# Reading a minibinder's interface with Puccinia thioredoxin

The target is a thioredoxin, a small redox protein, from Puccinia. The site takes in an exposed edge of its β-sheet and the neighboring helices and loops. The binder is an 80-residue miniprotein.

Target sequence: MRYNGLQQAFPSVSLENKPIVIEFWAAWCASCKHIGPTFEGLSDQWSHKLTFVLVDVDDKAFGFEFSRGHGVRAMPTFQIIVDGVKVSELVGADQEKLVRWLLDCFRV

Starting binder: GLRIRVEFEYDPDDPDRFRITITIEDDEGNRARIRAVVRVPPNDIDRVLAQFVRLFRLPPELLREARRSGRRGATIPITV

The predicted pose of the binder on its target:
Amino acid sequence: MRYNGLQQAFPSVSLENKPIVIEFWAAWCASCKHIGPTFEGLSDQWSHKLTFVLVDVDDKAFGFEFSRGHGVRAMPTFQIIVDGVKVSELVGADQEKLVRWLLDCFRV
Amino acid sequence: GLRIRVEFEYDPDDPDRFRITITIEDDEGNRARIRAVVRVPPNDIDRVLAQFVRLFRLPPELLREARRSGRRGATIPITV
Repeated sequence: MRYNGLQQAFPSVSLENKPIVIEFWAAWCASCKHIGPTFEGLSDQWSHKLTFVLVDVDDKAFGFEFSRGHGVRAMPTFQIIVDGVKVSELVGADQEKLVRWLLDCFRV
Repeated sequence: GLRIRVEFEYDPDDPDRFRITITIEDDEGNRARIRAVVRVPPNDIDRVLAQFVRLFRLPPELLREARRSGRRGATIPITV
């Protein structure tokens, strides 16, 4: 399986470090809780190629500033980060869209 | 100030698989948590934490403390 779908879409991006897949979520977000098992299952399946990160934010100092700095306005939001740069984003808690989005990012 | 805790959990059936939890707490008790599942050889944990320090703008002292505490499910309390 070729690991270069991101490289086709973003040819200037180095693949030296594994891409990071981030889920931003908060405890007040019920839909975030329902998609959690899907995100965890993806992390188990793909952890050899991708680093999966869950950011559980509080709406005070750190969480608010961090989320705003990454352009997050709704929960959940998923982002792919390569070499510190956001290269793709998905908003919402649709399990099938999440799986398809990740596969499309790495398809070749 | 802020208190930062870094926790590592090893999978006994997969020695290269780690769960990393970084907890950041302010003086009012508000918390943010970063949880990651990574597959790296133990010697590469510093590289992963360096990525997290840059990405999440964490104090760079975190690298020194995590390095000192090692590769088992150790808790690394860091106060900045």

At the outset, the binder's third strand pairs with the target's strand from Phe52 to Asp56, and its first helix rests against the target's Ile20, Ile22 and Val53. Every change below is in the binder. All structures and binding effects here are computed, not measured.

## 1. Phe52Leu

Is binding preserved in the Phe52Leu variant? Preserved and improved, the prediction says. In the binder's first helix, Phe52 lies against the target's Thr51 and Val53, while leucine only grazes Val53. The binder's Ala36 also loses its packing on Val53. Less contact does not explain the gain, though a smaller side chain may let the helix settle more easily. Leu52 is carried forward.

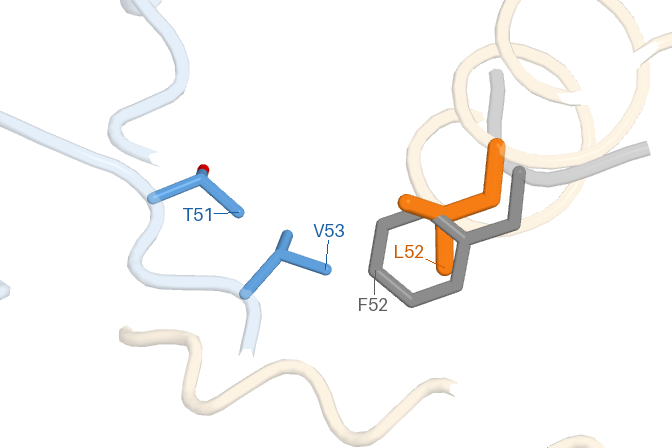
Phe52Leu beside the target's Thr51 and Val53, with the old side chain gray, the new one orange and target residues blue. These views use one predicted model apiece and draw its polar contacts as dashes; the text goes by what most predictions agree on, which may be fewer bonds.

## 2. Arg31Pro

Is the Arg31Pro variant's binding stronger or weaker? Weaker, by prediction. Arg31, on the third strand, holds the target's Asp58 through backbone hydrogen bonds and a salt bridge. Proline makes no lasting contact, and the binder docks differently. Its lack of a backbone NH probably matters here. Arg31 stays.

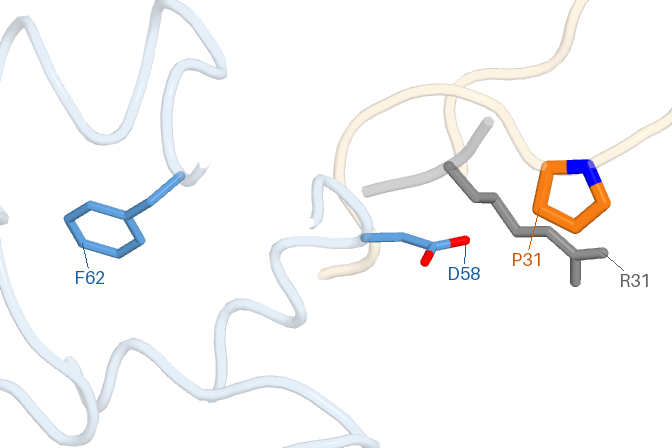
Arg31Pro with the target's Asp58 and Phe62.

## 3. Ala32Leu

What does Ala32Leu do to binding? Nothing notable; predicted binding holds steady. Ala32, on the same strand, faces the target's Phe62 and Phe66. Leucine also reaches Val57 there, but the binder's Ile24 loses touch with Phe66, so the effects may cancel. The change is not kept.

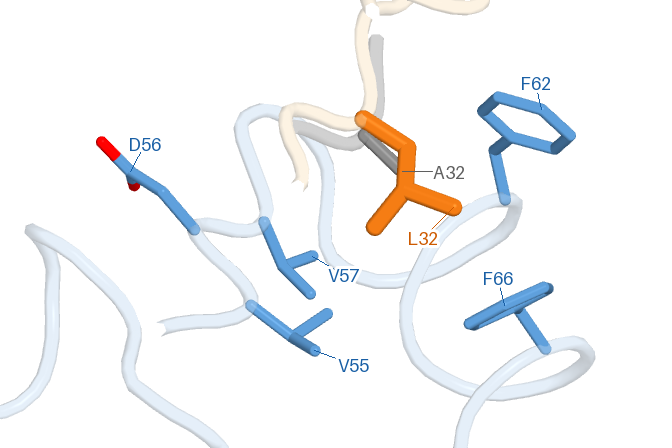
Ala32Leu among the target's Val57, Phe62 and Phe66.

## 4. Arg31Pro + Glu65Arg

Does Arg31Pro + Glu65Arg sacrifice binding strength? Yes, a great deal of it in the model. Pro31 gives up the target's Asp58 and merely brushes Asp59. The strand pairing slips, with the binder's Val37 replacing Arg35 opposite the target's Leu54. Position 65, in the second helix, has no steady target contact before or after. Proline is the natural suspect, but the contacts do not explain why the pair fares worse than proline alone. Both are dropped.

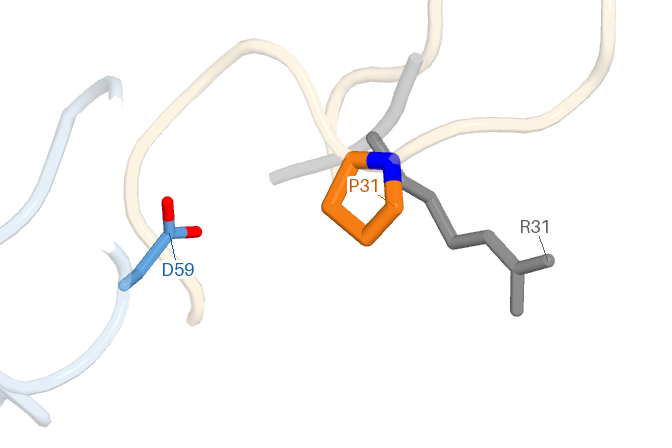
Arg31Pro near the target's Asp59, with the old binder laid onto the new pose.

## 5. Ala32Ile

Does binding get worse or better with Ala32Ile? Better, according to the prediction. Isoleucine keeps alanine's contacts with the target's Phe62 and Phe66 and adds Val57 and Gly63. The binder's Leu2, Ile34 and Gln51 gain contacts too, although its Arg35 loses a salt bridge to the target's Asp56. Why does it do better than leucine? Its β-branched shape suits a strand and may fit this hydrophobic patch more closely. Ile32 joins the best design so far.

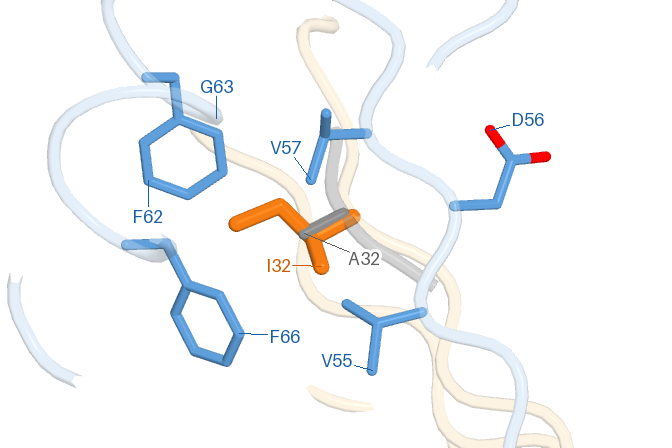
Ala32Ile with the target's Val57, Phe62, Gly63 and Phe66.

## 6. Asn30Glu

Does binding survive in the Asn30Glu variant? Yes, it is predicted to be essentially preserved. At the start of the third strand, Asn30 touches the target's Asp59 and Phe62. Glutamate trades Asp59 for Lys60, stays against Phe62 and hydrogen-bonds to its backbone. This looks like an even exchange, and Asn30 remains.

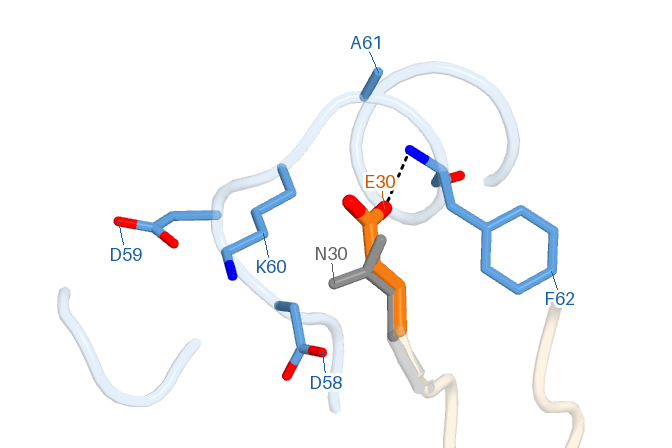
Asn30Glu beside the target's Asp59, Lys60 and Phe62.

## 7. Gln51Arg

Which word fits the Gln51Arg variant's binding, stronger or weaker? Neither; the two designs are modelled as about equal. From the first helix, Gln51 contacts the target's Asn17 and Ile20 and hydrogen-bonds to the backbone of Lys18. Arginine does the same and extends to Glu16. Such exposed polar contacts may add little because water competes for them. Gln51 is retained.

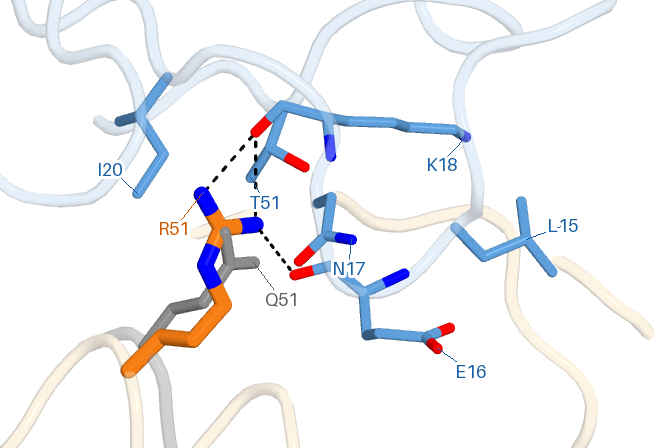
Gln51Arg with the target's Glu16, Asn17, Lys18 and Ile20.

## 8. Arg35Gln + Gln51Asn

How does Arg35Gln + Gln51Asn affect binding? Computed binding hardly moves. Gln35 pairs with the target's Leu54 through the backbone, just as arginine does. The shorter Asn51 lets go of the target's Asn17, Lys18 and Ile20, only skimming Leu15. Neither original side chain appears essential, and the pair is set aside.

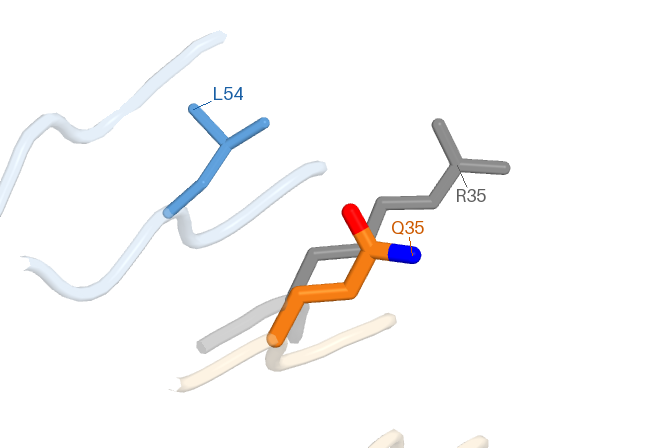
Arg35Gln opposite the target's Leu54.

## 9. Ile32Arg + Arg39Ile

Does Ile32Arg + Arg39Ile cost binding strength? Yes, the predicted loss is large, and the binder can no longer be placed reliably. Arg32 puts a charge where isoleucine sat against the target's Val57, Phe62 and Phe66. At the strand's other end, Ile39 replaces an arginine lying along the target's Ser47 and His48. Burying a charge is a plausible cause, but either change could contribute. Neither is kept.

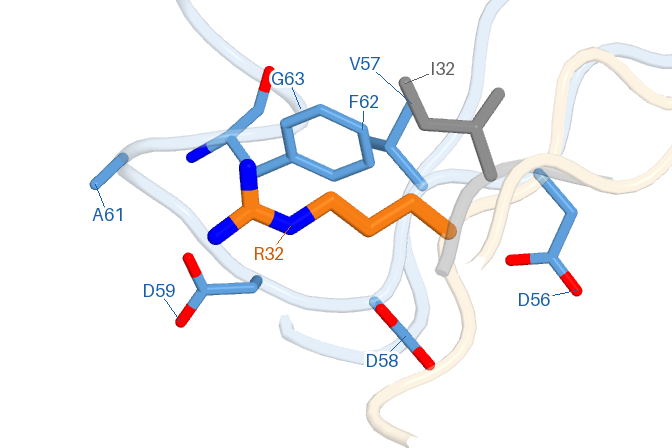
Ile32Arg near the target's Val57, Phe62 and Gly63, with the variant laid onto the earlier design's pose.

## 10. Arg31Glu

Would you expect worse or better binding from Arg31Glu? Most likely neither, going by the model. The salt bridge and backbone-to-backbone pairing with the target's Asp58 disappear, yet Glu31 still hydrogen-bonds to that residue through its own backbone. Reversing the charge is tolerated where proline is not, which suggests that the backbone matters more than the charge. Arg31 stays.

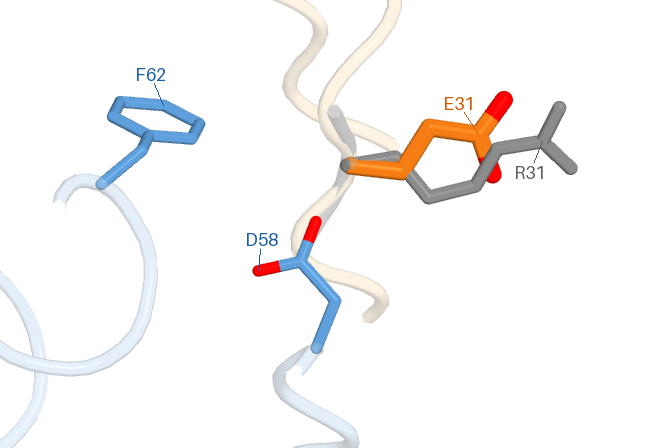
Arg31Glu with the target's Asp58 and Phe62.

## 11. Arg35Pro

Is binding maintained in the Arg35Pro variant? No, it is predicted to fall sharply, with no dependable docking arrangement. Arg35 pairs with the backbone of the target's Leu54 in the middle of the shared sheet. Glutamine preserves that pairing, whereas proline cannot donate a backbone hydrogen bond and probably distorts the strand. The change is discarded.

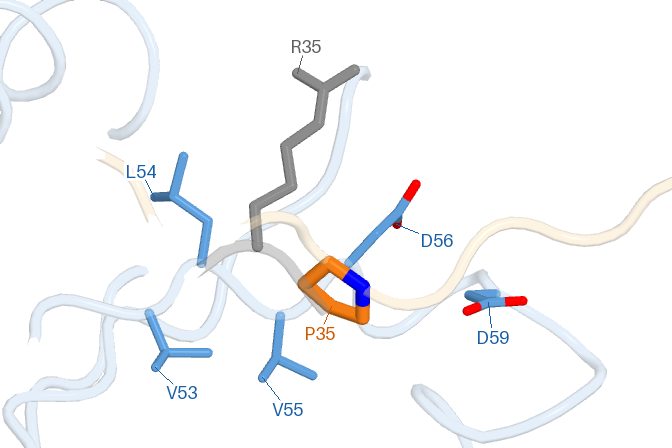
Arg35Pro facing the target's Val53, Leu54, Val55 and Asp56.

## 12. Leu2Arg + Ile34Thr

Stronger or weaker binding for Leu2Arg + Ile34Thr? Much weaker in the prediction, which finds no convincing placement. Leu2, on the first strand, covers the target's Phe62, and Ile34, on the third, meets its Val55. Both replacements bring polar groups to nonpolar surfaces, a likely cost, though their shares cannot be separated. The original residues remain.

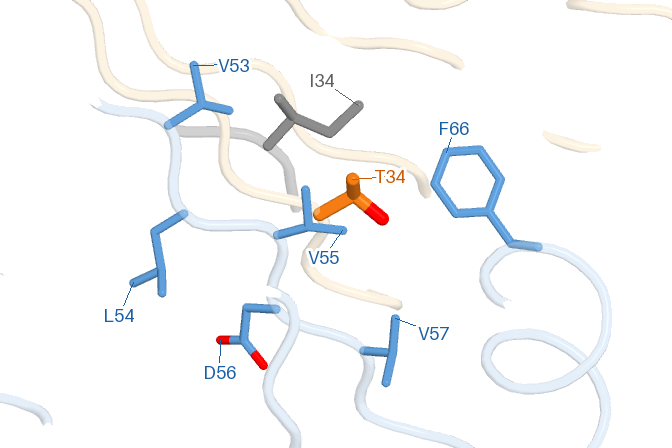
Ile34Thr near the target's Val53, Val55 and Phe66, with the variant laid onto the earlier design's pose.

## 13. Val38Thr + Arg39His

What does Val38Thr + Arg39His do to binding? It strengthens modelled binding. Threonine keeps valine's packing on the target's Thr51 and adds hydrogen bonds to Thr51 and Lys18. His39 retains arginine's contacts with the target's Lys18, Ser47 and His48 and gains a backbone-to-backbone bond with Ser47. Together they seem to fasten this end of the third strand to a polar surface, though neither can be credited alone. Both enter the best design so far.

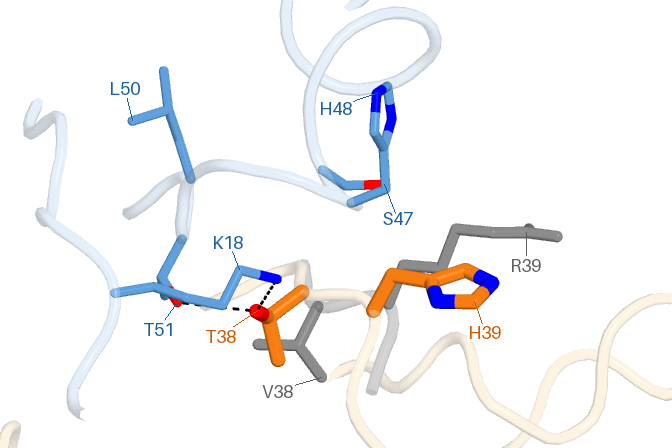
Val38Thr + Arg39His with the target's Lys18, Ser47, His48 and Thr51.

## 14. Arg17Met

Is binding strength given up with Arg17Met? Yes, by a wide predicted margin. Arg17, on the second strand, forms a salt bridge with the target's Asp44. Uncharged methionine leans on the target's His48 instead. The binder's Arg19 takes over the bridge, but farther away its Asn30 loses the target's Asp59 and Phe62, and its Arg31 unpairs from Asp58. Arg17 may therefore help set the whole binder's position, and it stays.

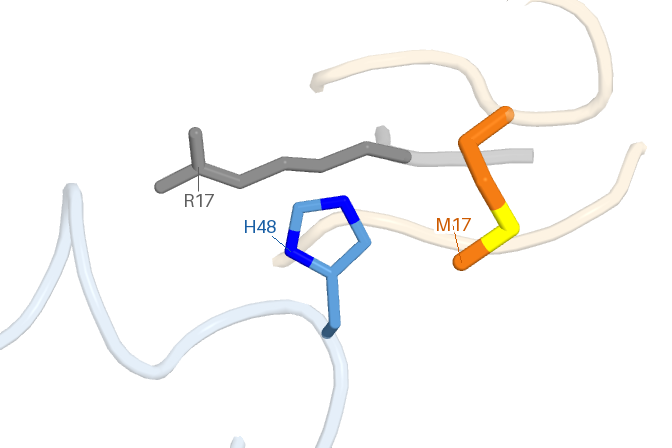
Arg17Met beside the target's His48, with the old binder laid onto the new pose.

## 15. Arg17Phe + Ile32Leu

Does Arg17Phe + Ile32Leu make binding worse or better? Far worse, the calculation suggests. Like methionine, Phe17 exchanges the target's Asp44 for His48, and the same contacts of the binder's Asn30 and Arg31 vanish. Leu32 leaves isoleucine's hydrophobic patch and only glances off the target's Trp25 and Asp56. The resemblance to Arg17Met points toward position 17, although leucine may add to the loss. Both changes are dropped.

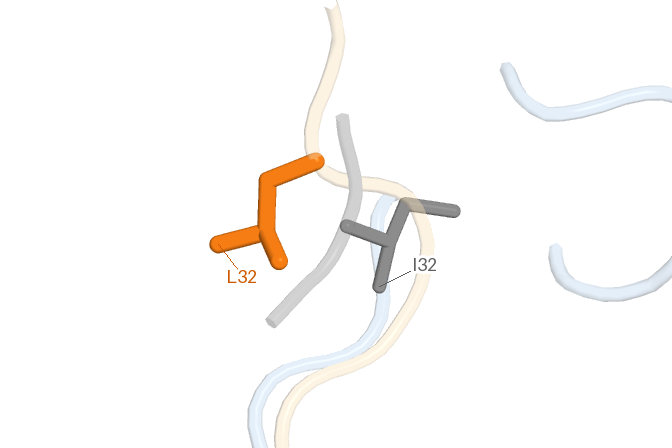
Ile32Leu with the old binder laid onto the new pose and no target residue close enough to draw.

## 16. Asp26Pro + Asn30Arg

Is binding preserved with Asp26Pro + Asn30Arg? Yes, essentially so in the model. On the second strand, Pro26 sits against the target's Phe62, which aspartate hardly reaches. Arg30 gives up asparagine's contact with Phe62 but forms a salt bridge with the target's Asp59. Meanwhile the binder's Leu2 slips off Phe62, and its Ile32 off Gly63. Gains and losses appear to balance, and the pair is not adopted.

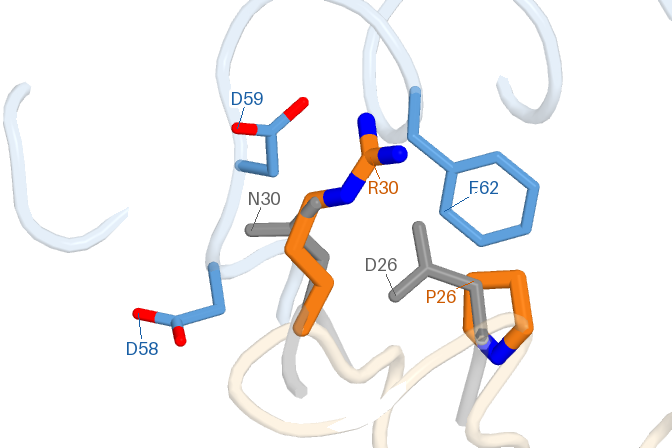
Asp26Pro + Asn30Arg with the target's Asp58, Asp59 and Phe62.

## 17. Ala36Asn + Leu55Arg

Is the Ala36Asn + Leu55Arg variant a stronger or weaker binder? It is predicted to be much weaker, with its position on the target left uncertain. Ala36, on the third strand, lightly touches the target's Thr51, Phe52 and Val53, while Leu55, on the first helix, nestles against its Ile20, Ile22 and Ile81. Arginine would bring charge into that oily cluster, and asparagine may crowd the strand interface. Either could be responsible, and neither is kept.

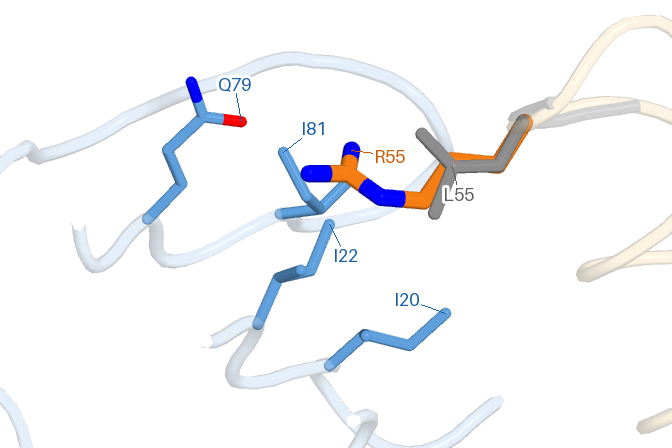
Leu55Arg near the target's Ile20, Ile22 and Ile81, with the variant laid onto the earlier design's pose.

## 18. Gly70Arg

What effect does Gly70Arg have on binding? Nothing notable is predicted. Position 70 lies in a binder loop, and neither residue makes sustained contact with the target, which probably explains the indifference. Gly70 remains.

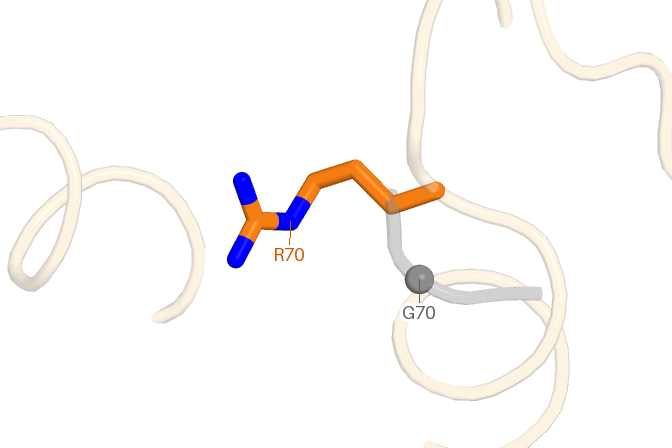
Gly70Arg, with no target residue close enough to draw.

## What this target wants from a binder

The best design overall is variant 13, carrying Ala32Ile + Val38Thr + Arg39His + Phe52Leu. Its interface is modelled with confidence, and its predicted binding is far better than the starting binder's.

Final binder: GLRIRVEFEYDPDDPDRFRITITIEDDEGNRIRIRAVTHVPPNDIDRVLAQLVRLFRLPPELLREARRSGRRGATIPITV

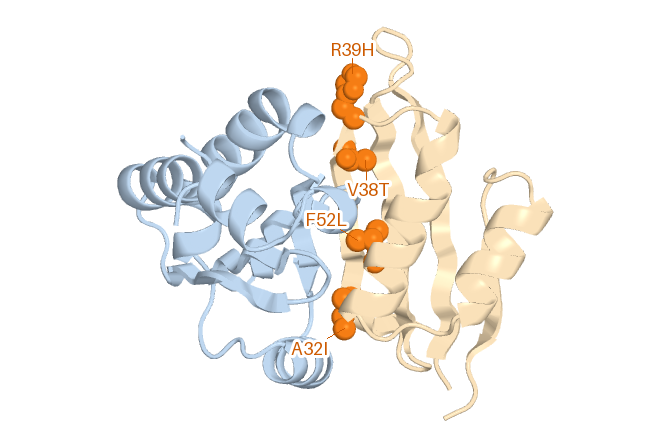
The whole final complex, with the target pale blue, the binder pale orange and side chains that differ from the start as orange spheres.

The predictions favor a binder that extends the target's sheet. Binder positions 31, 33, 35 and 37 pair through their backbones with the target's Asp58, Asp56, Leu54 and Phe52. Side chains have some latitude at 31 and 35, but proline is disfavored at both.

Beside that strand, they favor hydrophobic cover. Isoleucine is the best residue tried at binder position 32, against the target's Val57, Phe62 and Phe66. The binder's Leu2, Ile24, Ile34, Leu55 and Phe56 complete the nonpolar face, and leucine is preferred to phenylalanine at its position 52. Charged or polar residues at 2, 32, 34 and 55 look best avoided, though each is tested only alongside another change.

At the polar end, the predictions favor the binder's Thr38 and His39 together, against the target's Lys18, Ser47, His48 and Thr51. They also favor keeping the binder's Arg17, opposite the target's Asp44, over a hydrophobic replacement. Extra polar contacts from binder positions 30 and 51 bring no clear predicted benefit.